Mutations in an antibody Fv against a Chloroflexota SRPBCC family protein

Target, an SRPBCC family protein from Chloroflexota: MTFTTVRGFVNELVIDAPPATVLAVVADPVAFAHLNPLVVKVEIDEQQPGYYTVTDRLGSGRFSFTVRYRAWMMIVEDGIDSAAWSFPRVHLRSKWRFLPRVDGTLARETVDIAMPSPVAAYVLRTARSAH

Starting Fv, with heavy (HC) and light (LC) chains each numbered sequentially: VH: QVQLVQSGAEVKKPGSSVKVSCKASGGSFSTYATSWVRQAPGQGLEWMGGIIPIFGLTNYAQKFQGRVTITADESTSTAYMELSSLRSEDTAVYYCARNNGPFGSDLYFAVWGQGTMVTVSS VL: QSVLTQPPSVSGAPGQRVTISCTGGNSNPAGIGFVHWYQQLPGAAPKLLIYGNDERPSGVPDRFSGSQSGTSASLAITGLQADDEADYYCQSPDLITAIQFFGGGTQLTVL

The predicted pose of the binder on its target:
């Protein structure tokens, strides 16, 4: 029997752009997903509204490899909610919110990950470096 | 480039156990899932379970939970499947197969062993 | 036990097109799983034919193709050849539990 570890973290950054400009990007989930430099491909699942197949390239040089996973994304008033599922039983949820600031936009990402305990250190390290 | 080579055929009596080996060569072992799939004579493919060696992480089909034990030895790049309390309906060819990677959602089997016939009879 | 249903057999003449269906599959918060296809020639281990619903590994001819619509997936073989006579299996993971499911298999006969 394998135990599940649940972890959460929050990332924040200030974007040097008006909130309206930032929100225009998140109005297109495909464009939003491509802002992650690891993402090389995003395919819309025409059969399942709100679902996408995302391909990431991990590693570097001749030791790079691709990972293909199912994602769900939903636009909300001031951000985007998303979920992703990966072998082995990694369930990630991410909520982005984009809030006005004096000289730009505060982007806040809340991440929650459920995963088998043996993989937790690796998954958390990978998730933090991707963000 | 990766090859999976399995141990030889076995004849077993009901109530005994069998342990089949699957040695990987020509590529990485520890970070990929190795699965076991069986096929009774004239029947279809049936997934039994798998292991990711570097994490020691196993996953078993409900039907085999409690009778199957899947292990790995990273130093020899070898996975093992042990099936206990054998019955005549366990007579099958047992394949090992490797999933496409440690992560992702698509989980297909790109590389297969040659199969190991296990016959359970008195 | 399989949660994926395939027809037990299909047949076609050389040069024709045949399709093999794979229906069922898991539906949960992660959505419908990917469907993969394997060819098993008599006396041989299975061989990956199509992955990720419609992707073809290197070395598989383009007359083999895959598609998915809802919980139904299909393998199409065009330009049917005698060498295509084999058993064909679909497979799909549960995206949450990673439990693997195989279809019951389809015997293809080339007439």
């Amino acid at each position: 029997m394998t135990f599940t570890t649940v972890r959460g973290f929050v990332n924040e950054l200030v974007i040097d752009a008006p909130p309206a400009t930032v929100l225009a990007v998140v109005a297109d989930p495909v464009a939003f997903a491509h802002l992650n430099p690891l993402v090389v491909k995003v395919e819309i699942d025409e059969q399942q509204p709100g679902y996408y197949t995302v391909t990431d390239r991990l590693g570097s040089g001749r030791f790079s490899f691709t990972v293909r996973y199912r994602a769900w994304m939903m636009i909300v008033e001031d951000g985007i909610d998303s979920a992703a599922w990966s072998f082995p039983r990694v369930h990630l949820r991410s909520k982005w919110r984009f809030l006005p600031r004096v000289d730009g936009t505060l982007a806040r990402e809340t991440v929650d990950i459920a995963m088998p305990s043996p993989v937790a250190a690796y998954v958390l390290r990978t998730a933090r470096s991707a963000h | 480039q990766v090859q999976l080579v399995q141990s030889g055929a076995e004849v077993k009596k009901p109530g005994s156990s069998v342990k089949v080996s699957c040695k990987a060569s020509g590529g990485s072992f520890s970070t990929y899932a190795t699965s076991w799939v069986r096929q009774a004579p004239g029947q279809g493919l049936e997934w039994m379970g798998g292991i990711i060696p570097i994490f020691g992480l196993t996953n078993y089909a409900q039907k085999f939970q409690g009778r199957v034990t899947i292990t790995a030895d990273e130093s020899t790049s070898t996975a093992y499947m042990e099936l206990s309390s054998l019955r005549s309906e366990d007579t099958a060819v047992y394949y090992c197969a490797r999933n496409n990677g440690p992560f992702g959602s698509d989980l297909y089997f790109a590389v297969w062993g040659q199969g190991t016939m296990v016959t359970v009879s008195s | 036990q399989s949660v994926l249903t395939q027809p037990p057999s299909v047949s076609g003449a050389p040069g024709q097109r045949v399709t093999i269906s794979c229906t069922g599959g898991n539906s949960n918060p992660a959505g419908i799983g990917f469907v993969h296809w394997y060819q098993q020639l008599p006396g041989a281990a299975p061989k990956l034919l199509i992955y990720g619903n419609d992707e073809r590994p290197s070395g598989v001819p383009d007359r083999f193709s895959g598609s998915q619509s809802g919980t139904s997936a299909s393998l199409a073989i065009t330009g049917l050849q005698a060498d295509d006579e084999a058993d064909y299996y679909c497979q799909s993971p549960d995206l949450i539990t990673a439990i693997q499911f195989f279809g019951g298999g389809t015997q293809l006969t080339v007439l």

All structures and effects on binding are computed estimates, and none has been measured.

(1) LC A30G and LC A98D replace alanines that contact target Arg70 and Trp85, and target Phe87, respectively. Together, the mutations increase the binder's predicted affinity, and this mutant becomes the current lead. LC Gly30 keeps a backbone hydrogen bond to target Arg70, while LC Asp98 lies against target Phe87, Pro88 and Arg89 and bonds to the Arg89 backbone. This wider hold on the loop may explain the gain, although neither mutation is isolated.

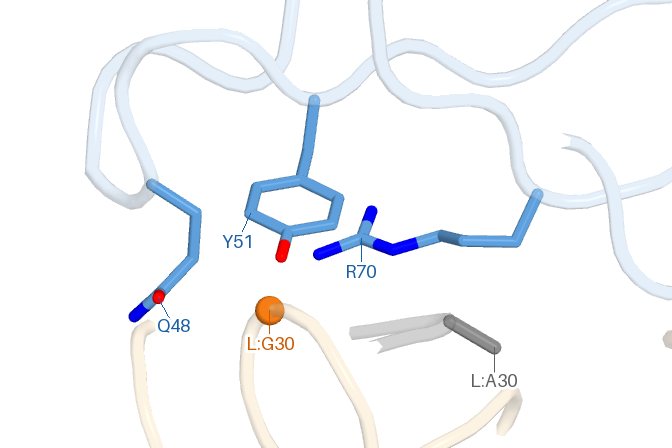
LC A30G, superimposed near target Gln48, Tyr51 and Arg70, with the old side chain gray, the new orange and target residues blue. Throughout, dashed lines are the polar contacts of just the one model drawn; a bond that most other predictions lack is treated as absent in the text.

(2) LC G31R replaces a glycine grazing target Gln48, and LC F34Y a ring resting on target Thr53 and Arg68. The pair is expected to weaken binding. LC Arg31 finds no stable partner, LC Tyr34 keeps the ring contacts, and HC Ser105 loses its hold on target Arg68 and Tyr69. The added bulk may disturb the neighboring HC loop.

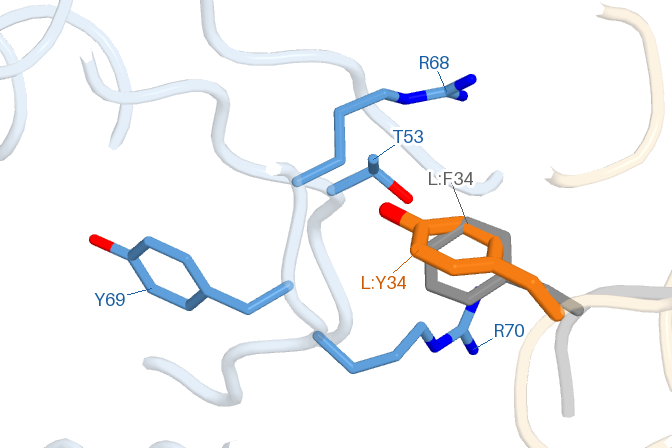
LC F34Y beside target Thr53, Arg68, Tyr69 and Arg70.

(3) HC G104S alters a glycine whose backbone bonds to target Ser86 and Phe87, and LC E55I a glutamate marginally contacting target Arg68. Compared with the current lead, the mutant shows little change in predicted affinity and is not kept. Both new residues make only slight contact, but HC Ser105 takes over the backbone bond to target Phe87, which may compensate.

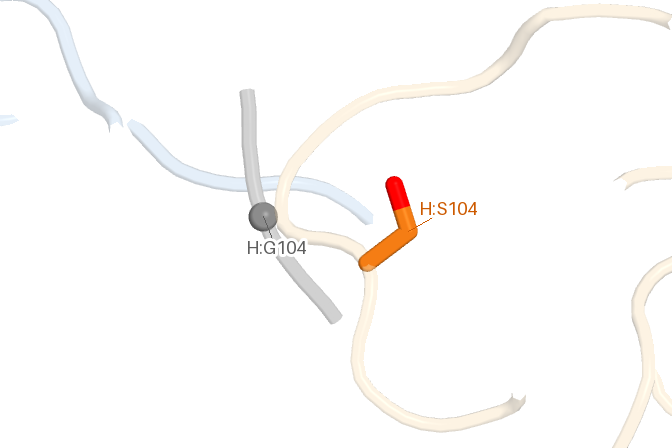
HC G104S, superimposed, with no target residue near enough to draw.

(4) HC S105T changes a serine that touches target Tyr69 and bonds to the backbone of target Arg68, Arg70 and Trp85, while LC F34G removes the ring on target Thr53 and Arg68. This mutant is predicted to be a much weaker binder. It cannot be placed reliably on the target, so lost ring packing and crowding by the branched threonine remain conjectures.

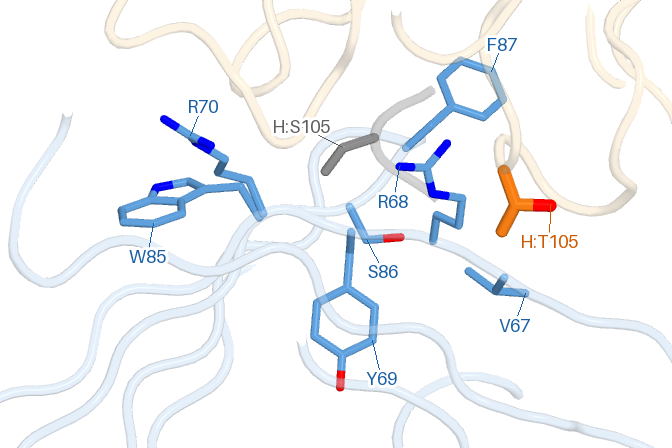
HC S105T, overlaid on the earlier pose near target Arg68, Tyr69, Arg70 and Trp85.

(5) LC G30A restores alanine where the backbone bonds to target Arg70, and LC D98E lengthens the acid lying on target Phe87, Pro88 and Arg89. The change is about neutral for modelled binding and is not adopted. LC Ala30 bonds to target Gln48 instead, while LC Glu98 preserves the loop contacts, suggesting that either acid fits there.

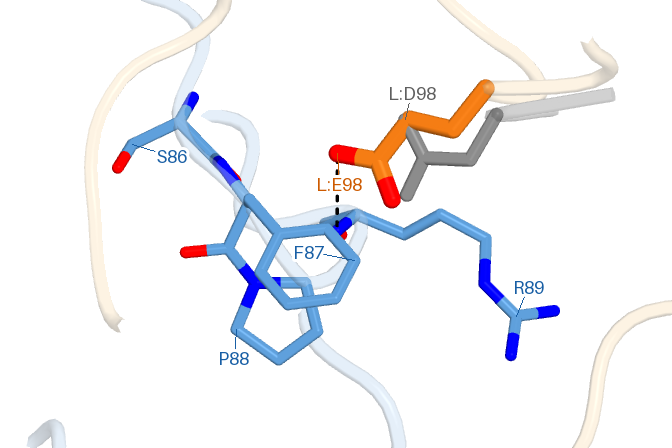
LC D98E beside target Phe87, Pro88 and Arg89.

(6) LC L95P replaces a leucine resting on target Arg70, and LC D98E again lengthens the acid at target Phe87 to Arg89. Predicted affinity decreases relative to the current lead. LC Glu98 holds its contacts, but LC Pro95 only grazes target Trp85. Since mutant 5 tolerates the glutamate, lost leucine packing or proline's rigidity is the likelier cause.

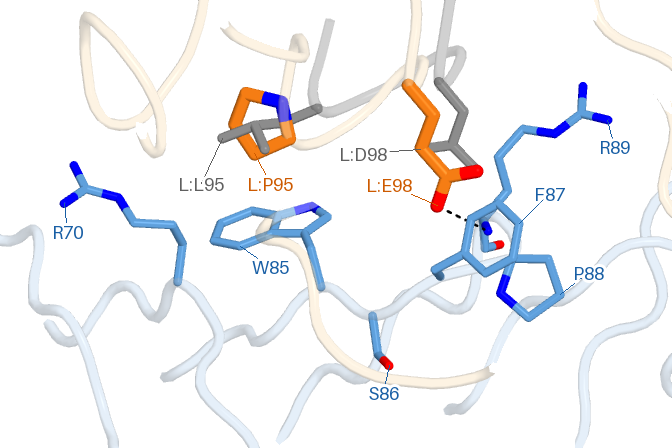
LC D98E and LC L95P near target Arg70, Trp85, Phe87 and Arg89.

(7) HC L57A shortens a leucine contacting target Thr2, Pro88 and Pro116, and LC G52A replaces a glycine that brushes target Arg68. These mutations decrease the binder's computed affinity. LC Ala52 gains a backbone bond to target Arg68, but HC Ala57 has no lasting contact. Alanine is probably too short to cover the two nonpolar proline rings.

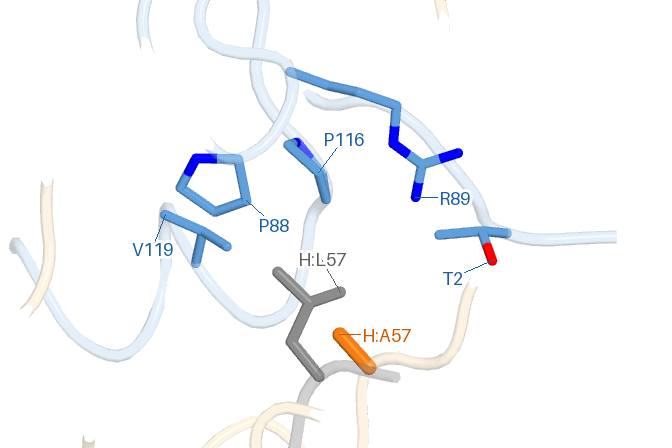
HC L57A near target Thr2, Pro88 and Pro116.

(8) HC D106M removes an acid loosely touching target Arg68, and LC D98G the acid on target Phe87 to Arg89. The pair is expected to weaken binding greatly. No dependable complex emerges, so contacts offer no explanation, though losing two negative charges near arginines is plausibly costly.

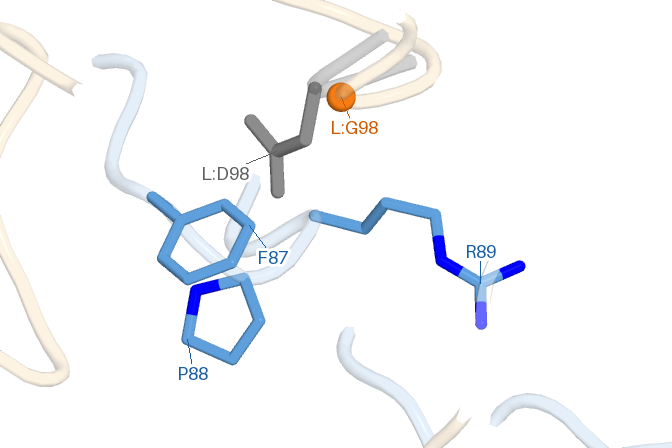
LC D98G with target Phe87, Pro88 and Arg89.

(9) HC F55Y modifies the ring on target Pro118, Val119 and Tyr122, and HC S105E replaces the serine bonded to target Arg68, Arg70 and Trp85. Against the current lead, the mutant shows essentially unchanged predicted affinity and is not kept. HC Tyr55 retains target Pro118 and Val119, whereas HC Glu105 merely skims target Val67 and Phe87. New contacts, including HC Pro102 with target Phe65, may offset the lost bonds, but the tolerance is not clearly explained.

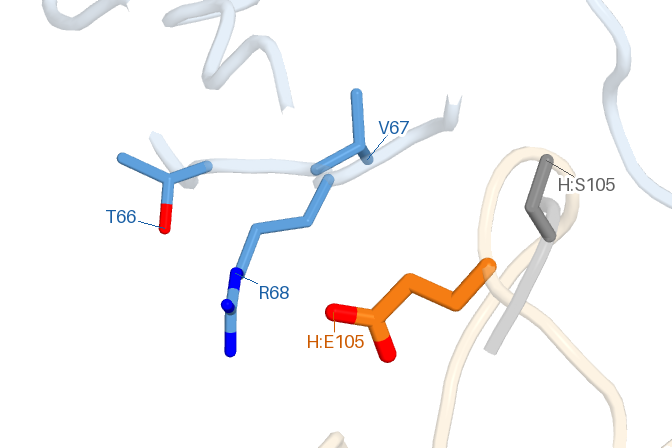
HC S105E, superimposed near target Thr66, Val67 and Arg68.

(10) HC P102L replaces a proline that scarcely reaches target Phe87 and Pro88, and HC G104S the glycine bonded to target Ser86 and Phe87. This mutant is predicted to be a stronger binder and becomes the current lead. HC Leu102 packs against target Phe87 and Pro88, HC Ser104 keeps the backbone bond to target Phe87, and HC Phe103 adds another while reaching target Val90. Because HC G104S brings no gain in mutant 3, the leucine's nonpolar surface probably contributes, alone or with the serine.

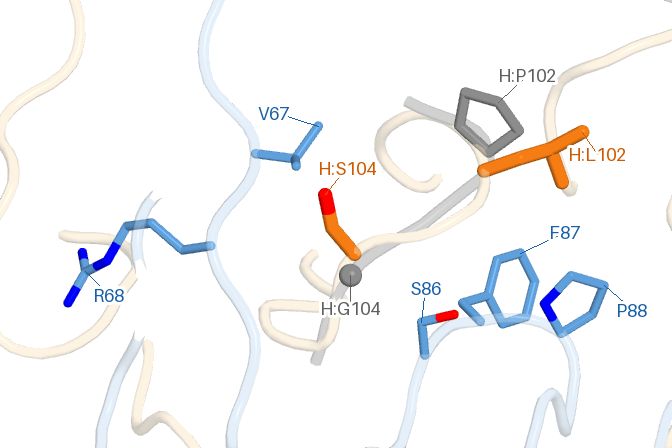
HC G104S and HC P102L near target Arg68, Ser86, Phe87 and Pro88.

(11) HC L107I reshapes a side chain on target Phe87, and LC P93L replaces a proline without stable target contact. The change helps modelled binding, and both mutations join the current lead. HC Ile107 and LC Leu93 both meet target Phe87, while salt bridges form from HC Asp106 to target Arg68 and from LC Asp98 to target Arg89. Fuller burial of the aromatic ring and better charge pairing are plausible reasons.

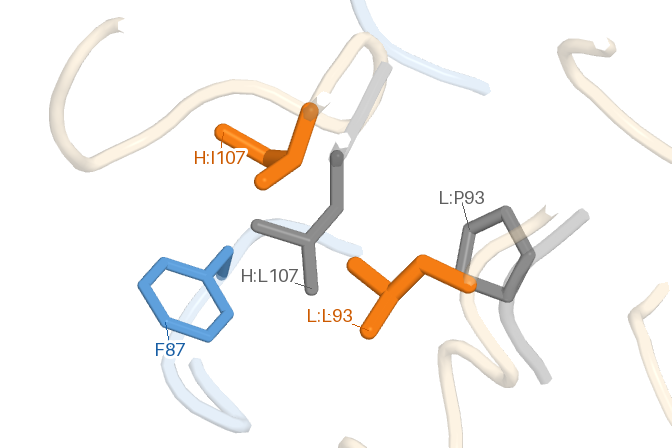
HC L107I and LC P93L beside target Phe87.

(12) LC P29G removes a proline lying against target Tyr51 and Trp85, and LC T97N changes a threonine grazing target Arg89. Computed affinity falls relative to the current lead. Neither new residue makes a persistent contact. The loss probably reflects missing proline packing against the aromatic rings, and perhaps a more flexible loop.

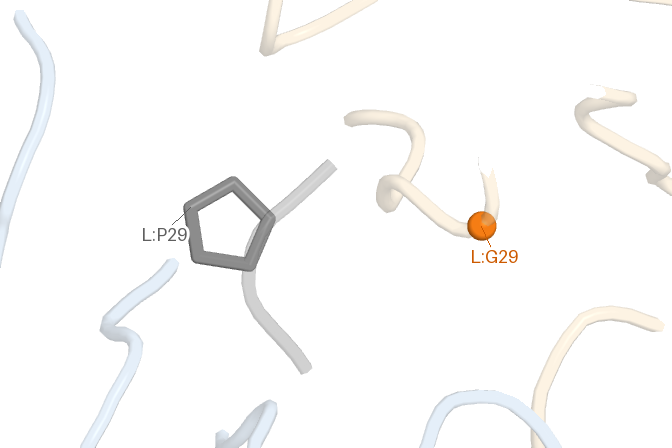
LC P29G, superimposed, with no target residue near enough to draw.

(13) HC S105I replaces the serine bonded to target Arg68, Arg70 and Trp85, and LC G52W a glycine whose backbone bonds to target Arg68. The mutations sharply decrease the binder's predicted affinity. HC Ile105 lies along target Arg68 to Arg70 and LC Trp52 against target Arg68, but neither forms a hydrogen bond. Bulky nonpolar contact appears a poor substitute for polar pairing along this strand.

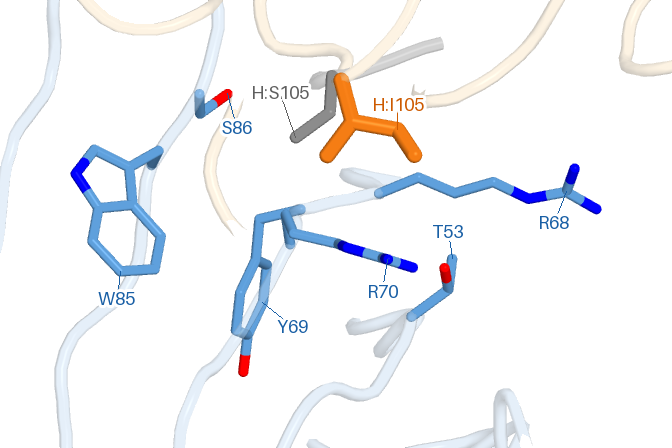
HC S105I near target Arg68, Tyr69, Arg70 and Trp85.

(14) HC F55D replaces the ring on target Pro118, Val119 and Tyr122, and LC D98G removes the acid bridging to target Arg89. The pair is expected to weaken binding severely. The binding geometry is uncertain, but placing a charge on a nonpolar patch and removing a salt bridge could both contribute.

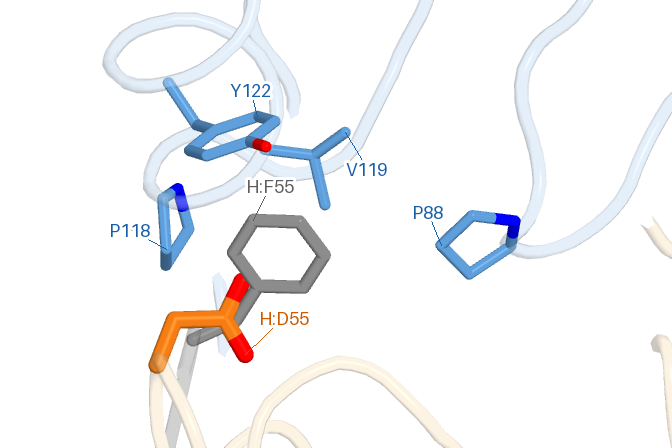
HC F55D, overlaid on the earlier pose near target Pro118, Val119 and Tyr122.

(15) HC S105Y replaces the serine bonded to target Arg68, Arg70 and Trp85, and LC D98W the acid paired with target Arg89. Compared with the current lead, the mutant shows a large loss of predicted affinity. HC Tyr105 touches target Tyr69 and Ser86, and LC Trp98 touches target Phe87 and Arg89. Both positions lose their hydrogen bonds and both salt bridges disappear, suggesting that large rings disrupt these polar sites.

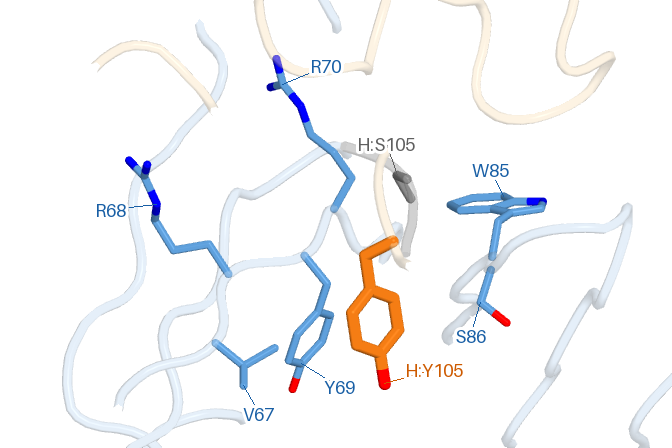
HC S105Y near target Arg68, Tyr69, Trp85 and Ser86.

(16) HC F55W enlarges the ring on target Pro118, Val119 and Tyr122, and HC L57S replaces the leucine on target Thr2, Pro88 and Pro116. This mutant is modelled as a weaker binder. HC Trp55 keeps target Pro118 and Val119, but HC Ser57 loses the leucine's contacts. The parallel with mutant 7 points to the missing leucine, without excluding a cost from tryptophan.

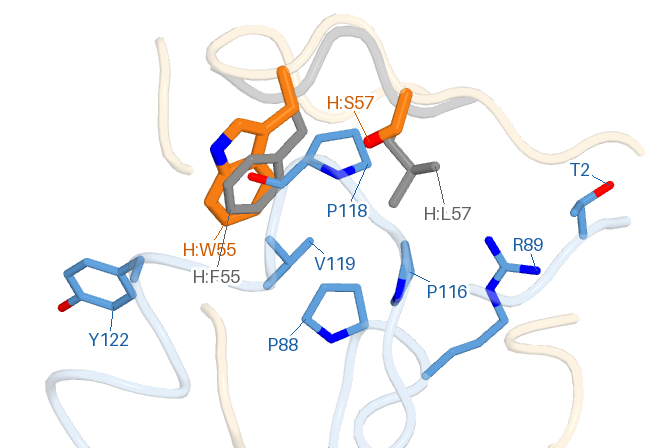
HC F55W and HC L57S near target Pro88, Pro116, Pro118 and Val119.

(17) HC I52F enlarges a side chain on target Phe87 and Pro88, and LC F34E replaces the ring on target Thr53, Arg68 and Tyr69. The change greatly hurts predicted binding. No trustworthy placement results, leaving crowding at the target loop and lost aromatic packing as possible causes.

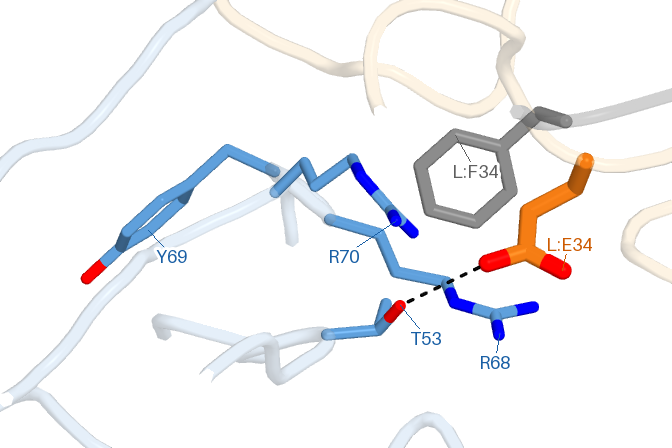
LC F34E with target Thr53, Arg68, Tyr69 and Arg70.

The best design is mutant 11, which carries HC P102L, G104S and L107I with LC A30G, P93L and A98D. It is predicted to bind far better than the starting Fv, and its interface is modelled with moderate confidence.

Final Fv: VH: QVQLVQSGAEVKKPGSSVKVSCKASGGSFSTYATSWVRQAPGQGLEWMGGIIPIFGLTNYAQKFQGRVTITADESTSTAYMELSSLRSEDTAVYYCARNNGLFSSDIYFAVWGQGTMVTVSS VL: QSVLTQPPSVSGAPGQRVTISCTGGNSNPGGIGFVHWYQQLPGAAPKLLIYGNDERPSGVPDRFSGSQSGTSASLAITGLQADDEADYYCQSLDLITDIQFFGGGTQLTVL

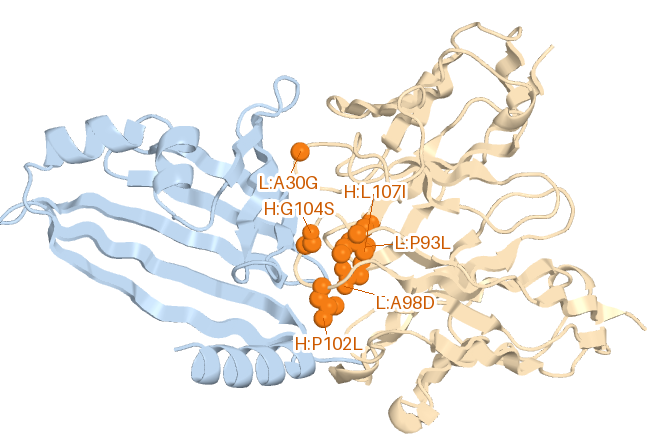
The final complex, with the target pale blue, the binder pale orange and side chains that differ from the start as orange spheres.

Because the mutations come in pairs, preferences at single positions are inferences. The predictions chiefly favor a nonpolar enclosure for target Phe87, built from HC Ala33, Ile52, Leu102 and Ile107 with LC Leu93, and secured by backbone bonds from HC Phe103 and Ser104. Nearby, they favor leucine at HC 57 over target Pro88 and Pro116, and aromatic rings at HC 55 and 103 against the target helix around Val119. LC Pro29, Phe34 and Leu95 supply packing on the target strands.

The favored polar contacts are an acid at LC 98 for target Arg89, aspartate at HC 106 for target Arg68, and serine at HC 105 for the strand backbone, although glutamate is tolerated there in one pairing. The predictions disfavor mutants with threonine, isoleucine or tyrosine at HC 105, glycine or tryptophan at LC 98, a short side chain at HC 57, aspartate at HC 55, added bulk at HC 52 or LC 52, or replacement of LC Pro29, Phe34 or Leu95.